# Designing a nanobody against the YdaS antitoxin

The target was YdaS, the antitoxin of the YdaST toxin-antitoxin system from Burkholderiaceae.

Target sequence: MLRMNLIEQAIKHAGGVTAFTKALNELIERPVTYQAVKKWAAKGRLPRTEWTDETHYAAAIEQLTGGQVLRERLLQTGVASGISAPVEKEGA

Starting nanobody, numbered sequentially along the chain: QVQLQESGGGLVQAGGSLRLSCAASGSLFGANLPGWYRQAPGKEREFVAAILSDGSTIYADSVKGRFTISRDNAKNTVYLQMNSLKPEDTAVYYCAVLLKTYYGTGYWGQGTQVTVSS

All structures and binding changes here are computed predictions, not experimental observations.

## CDR2 and the target's Glu26

The first trial put L52Y, Y59I and L99D on the binder: predicted binding fell far below that of the starting design. The binder's Leu52 had rested against target Lys22 and Glu26, its Tyr59 had grazed Gly15, and its Leu99 had made a backbone hydrogen bond to Gln63. The variant had no reliable pose, so the damage could not be traced to a particular mutation.

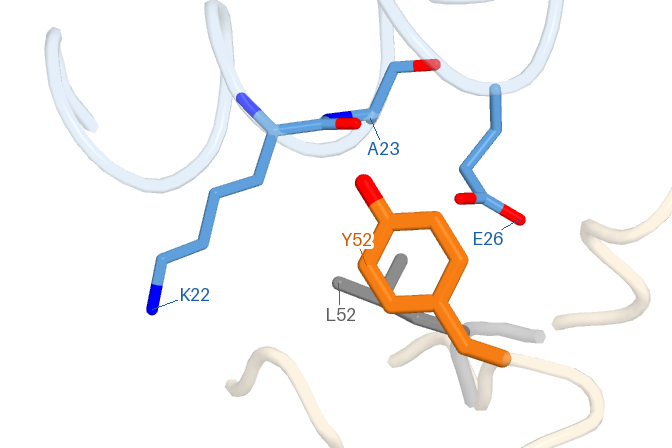
L52Y overlaid on the earlier pose near target Lys22, Ala23 and Glu26, with the old side chain gray, the new one orange and target residues blue. Here and below, any dashes link polar atoms that lie close in one sampled model; the text counts only contacts that most of the models share.

## The surface around Leu27 and Gln63

Predicted affinity after F29A, T101G and T105E stood about level with that of the starting design. Binder position 29 in CDR1 had no lasting contact either way, and position 105 in CDR3 only skimmed the target. Thr101 had brushed target Leu27 and Gln63, whereas Gly101 formed a backbone-to-backbone hydrogen bond with Leu27. Glycine can adopt conformations that branched threonine resists, but the new bond brought no net benefit in this combination, and the mutations were dropped.

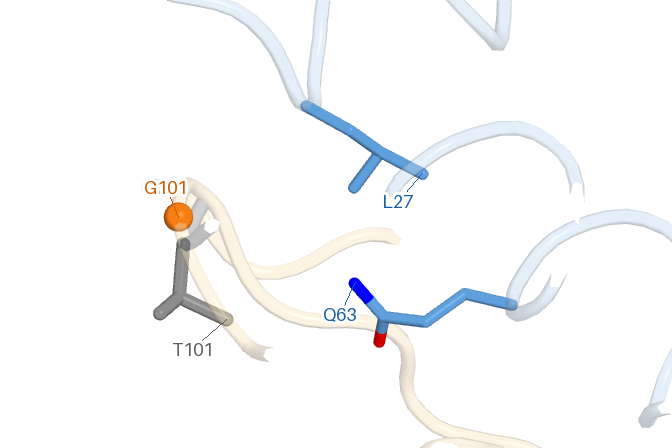
T101G beside target Leu27 and Gln63.

Here's my read on L33F, L98I and G106A: probably a loss in predicted affinity. In CDR1, Phe33 kept leucine's contacts with target Ala23 and Leu27 but traded Glu26 for Leu64. In CDR3, Ile98 lost touch with target Leu64, and Ala106 lacked the backbone hydrogen bond that glycine had made to Gln63. Small changes in shape may have spoiled the fit, and the starting design stayed ahead.

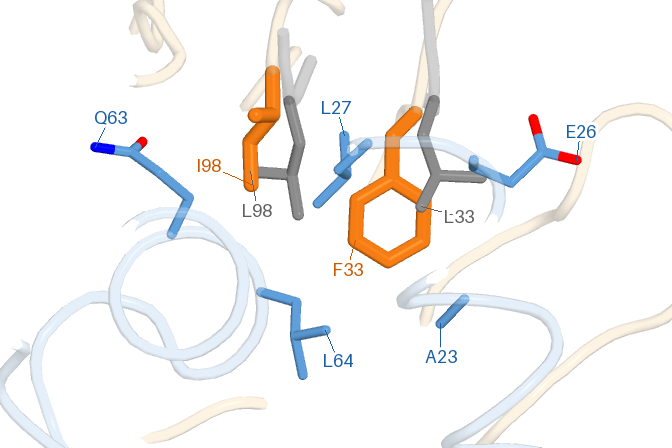
L33F and L98I with target Ala23, Glu26, Leu27, Gln63 and Leu64.

## CDR3 near Asp53 and His56

With T101G, Y102R and G104A on the binder, predicted binding went up against the starting design. Gly101 again bonded to the backbone of target Leu27. Tyr102 had simply leaned on target His56, while Arg102 kept that contact, formed a salt bridge with Asp53 and made backbone hydrogen bonds to Glu29 and His56. Ala104 settled against target Ala60, where glycine had only skimmed Gln63, and the binder's Lys100 gained contacts with Glu26 and Ile28.

A long, positive side chain suits this acidic neighborhood, though no mutation was tested alone. All three were carried forward into the best design so far.

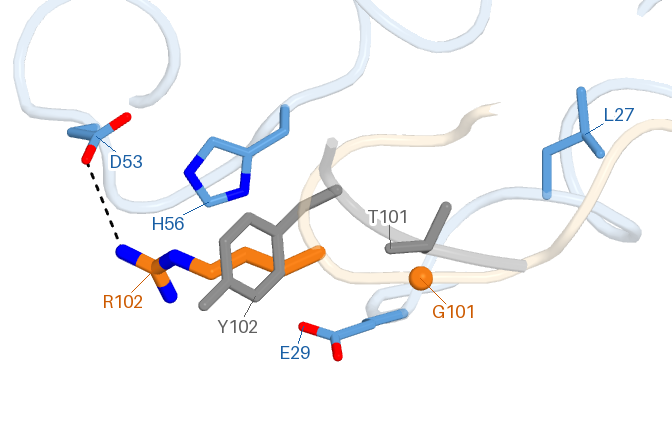
Y102R and T101G with target Leu27, Glu29, Asp53 and His56, the old binder overlaid on the new pose.

Predicted affinity after I58D, Y59R and R102E stood far below that of the best design so far, and no convincing pose emerged. The binder's Ile58 had covered target Ala19, a nonpolar surface that offers aspartate little, while Tyr59 had been marginal. Glu102 put a negative charge where arginine had paired with target Asp53. Repulsion is a plausible contributor, but without a pose it remains a guess.

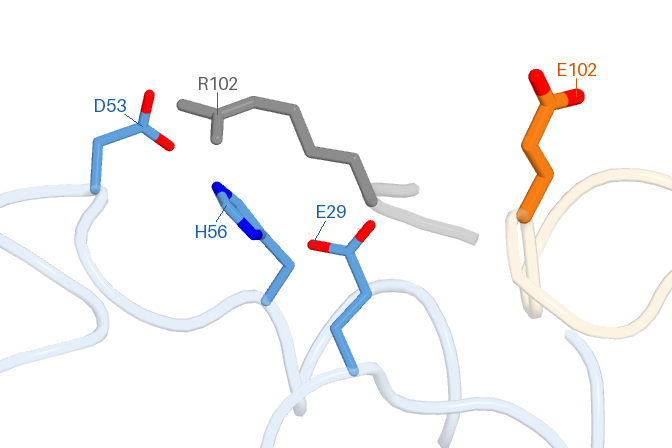
R102E overlaid on the earlier pose near target Glu29, Asp53 and His56.

My read on L98I, Y103F and G106R: probably a large loss in predicted affinity. Ile98 touched target Leu27 and Gln63 just as leucine had, and Arg106 added hydrogen bonds to Gln63. However, the binder's Tyr103 had been hydrogen bonding to target Asp53 and His56, and Phe103 held no stable contact at all. Phenylalanine is tyrosine without the hydroxyl, which suggests that this small group helped secure the loop. The mutations were discarded.

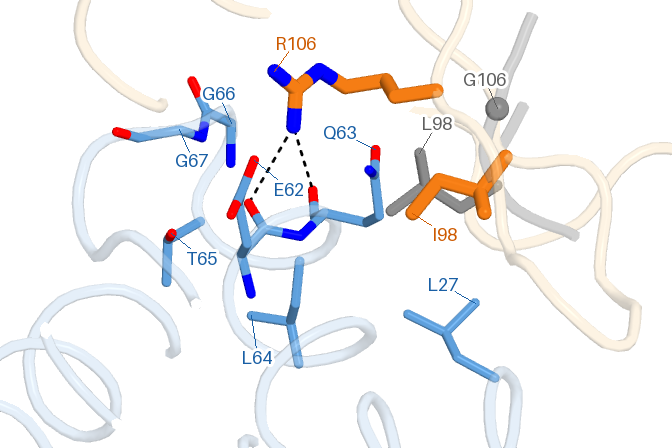
L98I and G106R beside target Leu27 and the stretch from Glu62 to Gly67.

L52F and R102G on the binder sent predicted binding sharply down from the best design so far. Phe52 preserved leucine's contacts with target Lys22, Ala23 and Glu26. Gly102 lost the salt bridge to Asp53 and the backbone hydrogen bonds to Glu29 and His56, and the binder's Tyr37 let go of target Leu64. New backbone bonds to Gln63 evidently did not compensate. Removing arginine looks the likelier cause, since the contacts at position 52 survived.

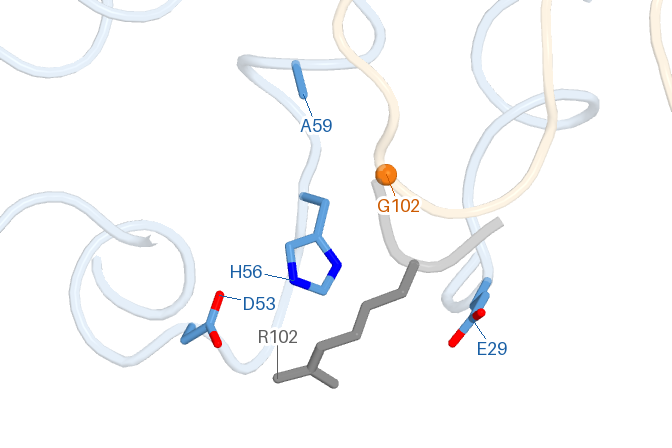
R102G near target Glu29, Asp53, His56 and Ala59.

## Binder Lys100 and the target's Glu26 to Ile28

After K100V and Y103T, predicted affinity stood well below that of the best design so far. Lys100 had stretched along target Glu26, Leu27 and Ile28, but the shorter valine reached only Leu27. Thr103 lost tyrosine's hydrogen bonds to Asp53 and His56, so a hydroxyl on a short side chain seemed no substitute. The pose moved, and the binder's Gly101 and Arg102 lost their backbone hydrogen bonds too, as though their neighbors had been holding them in place.

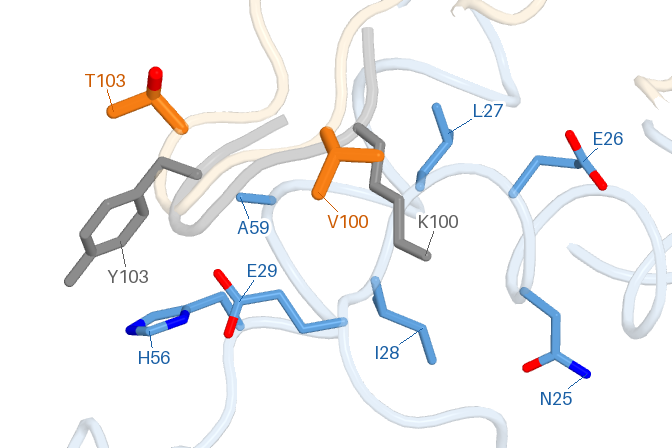
Y103T and K100V with target Asn25 to Glu29, His56 and Ala59.

Here's how I read A31W, K100Y and Y103N: probably a steep loss in predicted affinity. Ala31 in CDR1 had only brushed target Glu26, while Lys100 and Tyr103 had both been well engaged. No trustworthy pose remained to inspect. A rigid ring may poorly replace flexible lysine, and asparagine lacks tyrosine's reach, but the bulky Trp31 could also have contributed.

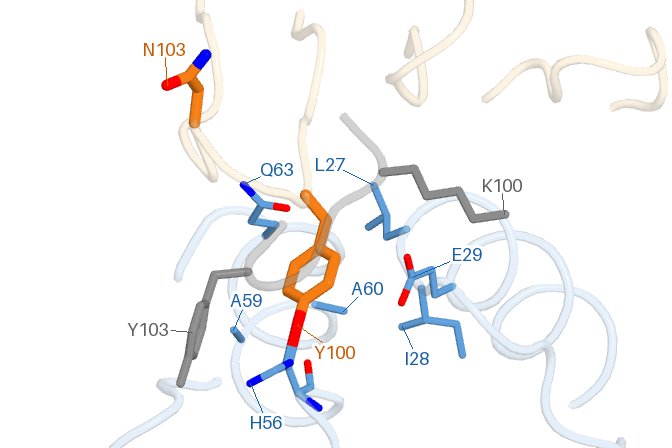
K100Y and Y103N with target Leu27, Ile28, Glu29, His56, Ala59, Ala60 and Gln63.

With N32S, S56R and K100I on the binder, predicted binding again dropped far below the best design so far, leaving no dependable pose. The binder's Asn32 had grazed target Glu26, and Ser56 had no consistent partner. Lys100 was the only substantial contact replaced, so I suspect the loss of its length and positive charge beside Glu26.

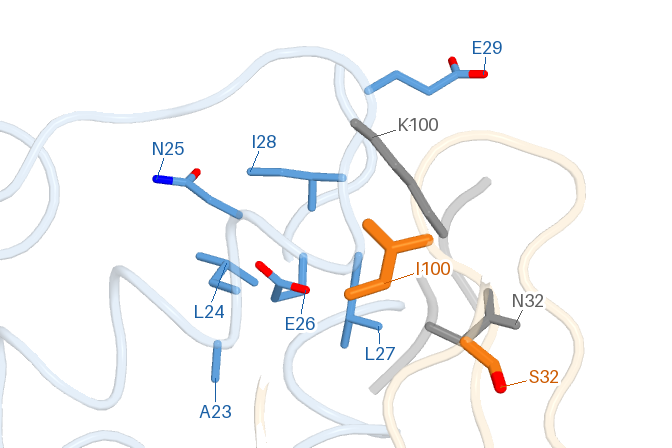
K100I and N32S overlaid on the earlier pose along target Ala23 to Glu29.

## CDR1 at the edge of the interface

Predicted affinity after A31I and P34A stood above that of the best design so far, and both mutations were kept. Neither new residue held a steady contact with the target. Elsewhere, the binder's Ser56 gained a hydrogen bond to target Lys22 and Tyr103 reached Ala59, while Leu33 lost Glu26 and Leu27, and Arg102 lost its bond to Glu29. These contacts do not explain the gain. Replacing a rigid proline may have let CDR1 settle differently.

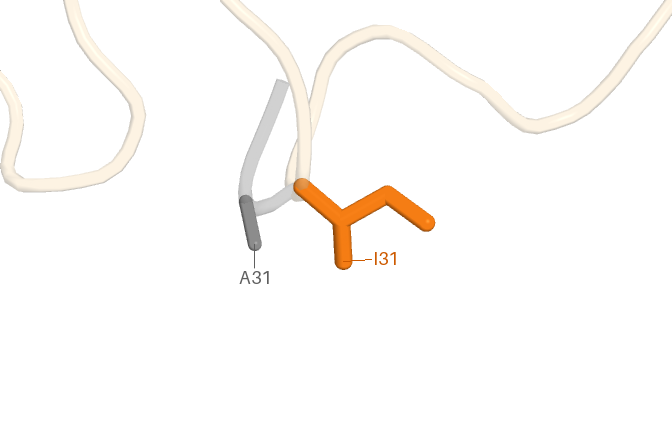
A31I, with no target residue close enough to be drawn.

## Binder position 98 and the target's Leu27, Gln63 and Leu64

My read on L98Q and G101Y: probably a heavy loss in predicted affinity. Leu98 had nestled against target Leu27 and Gln63, and Gly101 had bonded to the Leu27 backbone. Glutamine brought a polar group to a partly greasy patch, and tyrosine added bulk where the backbones had approached closely. Either could explain why the variant found no credible pose, and neither was kept.

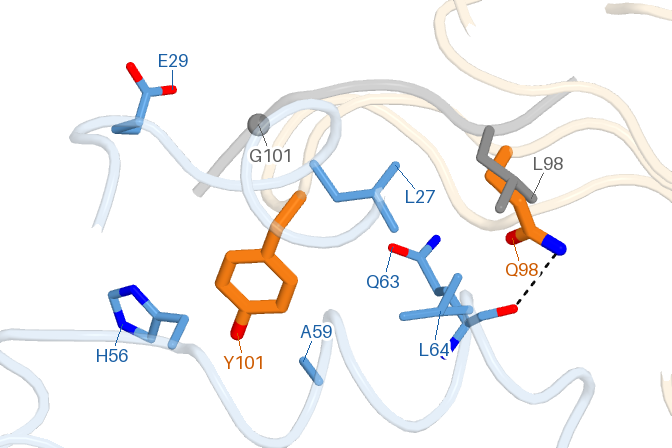
L98Q and G101Y with target Leu27, Glu29, His56, Ala59, Gln63 and Leu64.

I58V, L98F and L99R on the binder raised predicted binding over the best design so far. Val58 still covered target Ala19, and Arg99 made no lasting contact where leucine had grazed Leu27. Phe98 kept Leu27 and Gln63 and also reached Leu64, so its broad ring plausibly filled this patch better. The binder's Asn32 and Leu33 gained contact with Glu26, and Leu33 regained Leu27, although Tyr37 left Leu64 and Gly66. The three mutations went forward together, their separate effects unresolved.

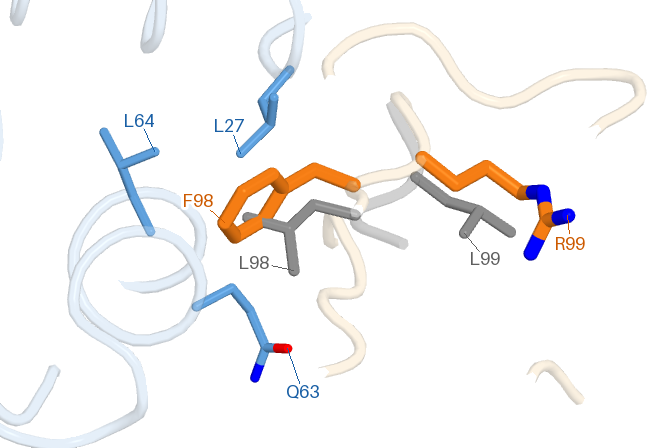
L98F and L99R beside target Leu27, Gln63 and Leu64.

Predicted affinity after F98N, R102E and G106S fell far short of the best design so far. Small, polar Asn98 kept only target Gln63, losing both leucines. Glu102 gave up Asp53 and His56 and made a backbone hydrogen bond to Gln63 instead, while Ser106 lost glycine's bond to that residue. The pose shifted, consistent with losing both a hydrophobic anchor and a charge pair.

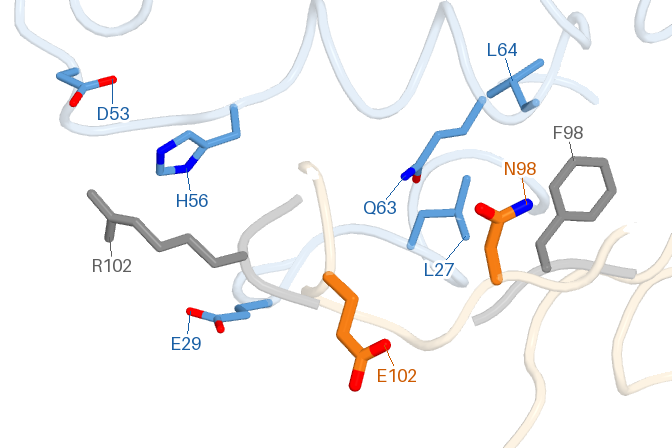
F98N and R102E with target Leu27, Glu29, Asp53, His56, Gln63 and Leu64.

## The CDR loops at Glu26 and Ala60

Here's my read on N32R, A104H and T105K: probably a large loss in predicted affinity. The binder's Arg32 added a salt bridge to target Glu26, and Lys105 stayed peripheral. His104 made a backbone hydrogen bond to Gln63 but lost alanine's contacts with Leu27 and Ala60, perhaps because its ring was too large. The binder repositioned, and its framework Arg45 lost hydrogen bonds to target His13 and Thr65. The new salt bridge did not rescue this discarded variant.

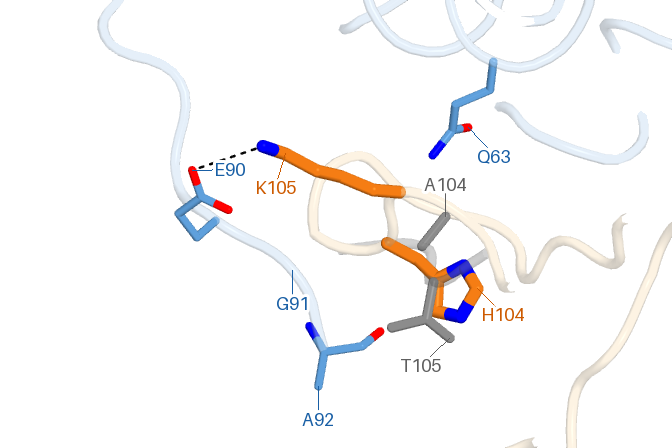
A104H and T105K with target Gln63, Glu90, Gly91 and Ala92, the old binder overlaid on the new pose.

L52R, S53N and K100L on the binder put predicted binding far below the best design so far, with no reliable pose. All three original residues had touched target Glu26, with Ser53 hydrogen bonding through both backbone and side chain. Arginine might seem a natural partner for glutamate, but it apparently could not make up for disturbing this cluster.

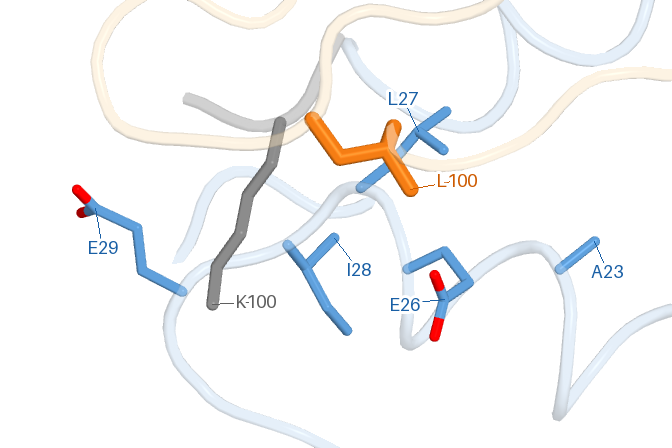
K100L overlaid on the earlier pose near target Ala23, Glu26, Leu27, Ile28 and Glu29.

## What YdaS wants from a binder

The best design overall carried A31I, P34A, I58V, L98F, L99R, T101G, Y102R and G104A. It had a confidently modelled interface and far better predicted binding than the start.

Final sequence: QVQLQESGGGLVQAGGSLRLSCAASGSLFGINLAGWYRQAPGKEREFVAAILSDGSTVYADSVKGRFTISRDNAKNTVYLQMNSLKPEDTAVYYCAVFRKGRYATGYWGQGTQVTVSS

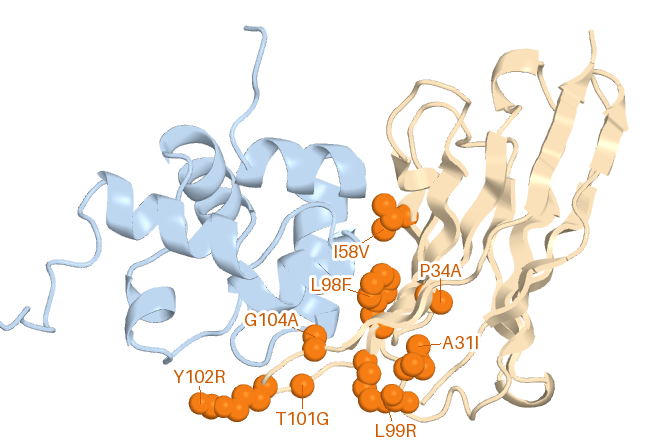
The final complex, with the target pale blue, the binder pale orange and side chains that differ from the start as orange spheres.

The predictions favor a CDR3 that combines hydrophobic packing with well-placed polar groups. Binder position 98 suits a large nonpolar side chain such as phenylalanine against target Leu27, Gln63 and Leu64. Lys100 supplies length and charge along Glu26 to Ile28, while Arg102 and Tyr103 together engage Asp53 and His56. Small residues suit the close approaches: Gly101 at Leu27, Ala104 at Ala60 and Gly106 at Gln63.

Outside CDR3, the models favor keeping the binder's Leu33, Leu52 and Ser53 around target Glu26, and an aliphatic residue at position 58 over Ala19. Framework residues Tyr37, Arg45, Phe47 and Trp108 gathered around target His13, though they were never mutated.

Since mutations always came in groups, the warnings are inferences. The predictions argue against polar residues at binder position 98, glutamate or glycine at 102, bulky rings at 101 or 104, and replacing Lys100 or Tyr103. They favor preserving those anchors over trading them for a new hydrogen bond or salt bridge elsewhere.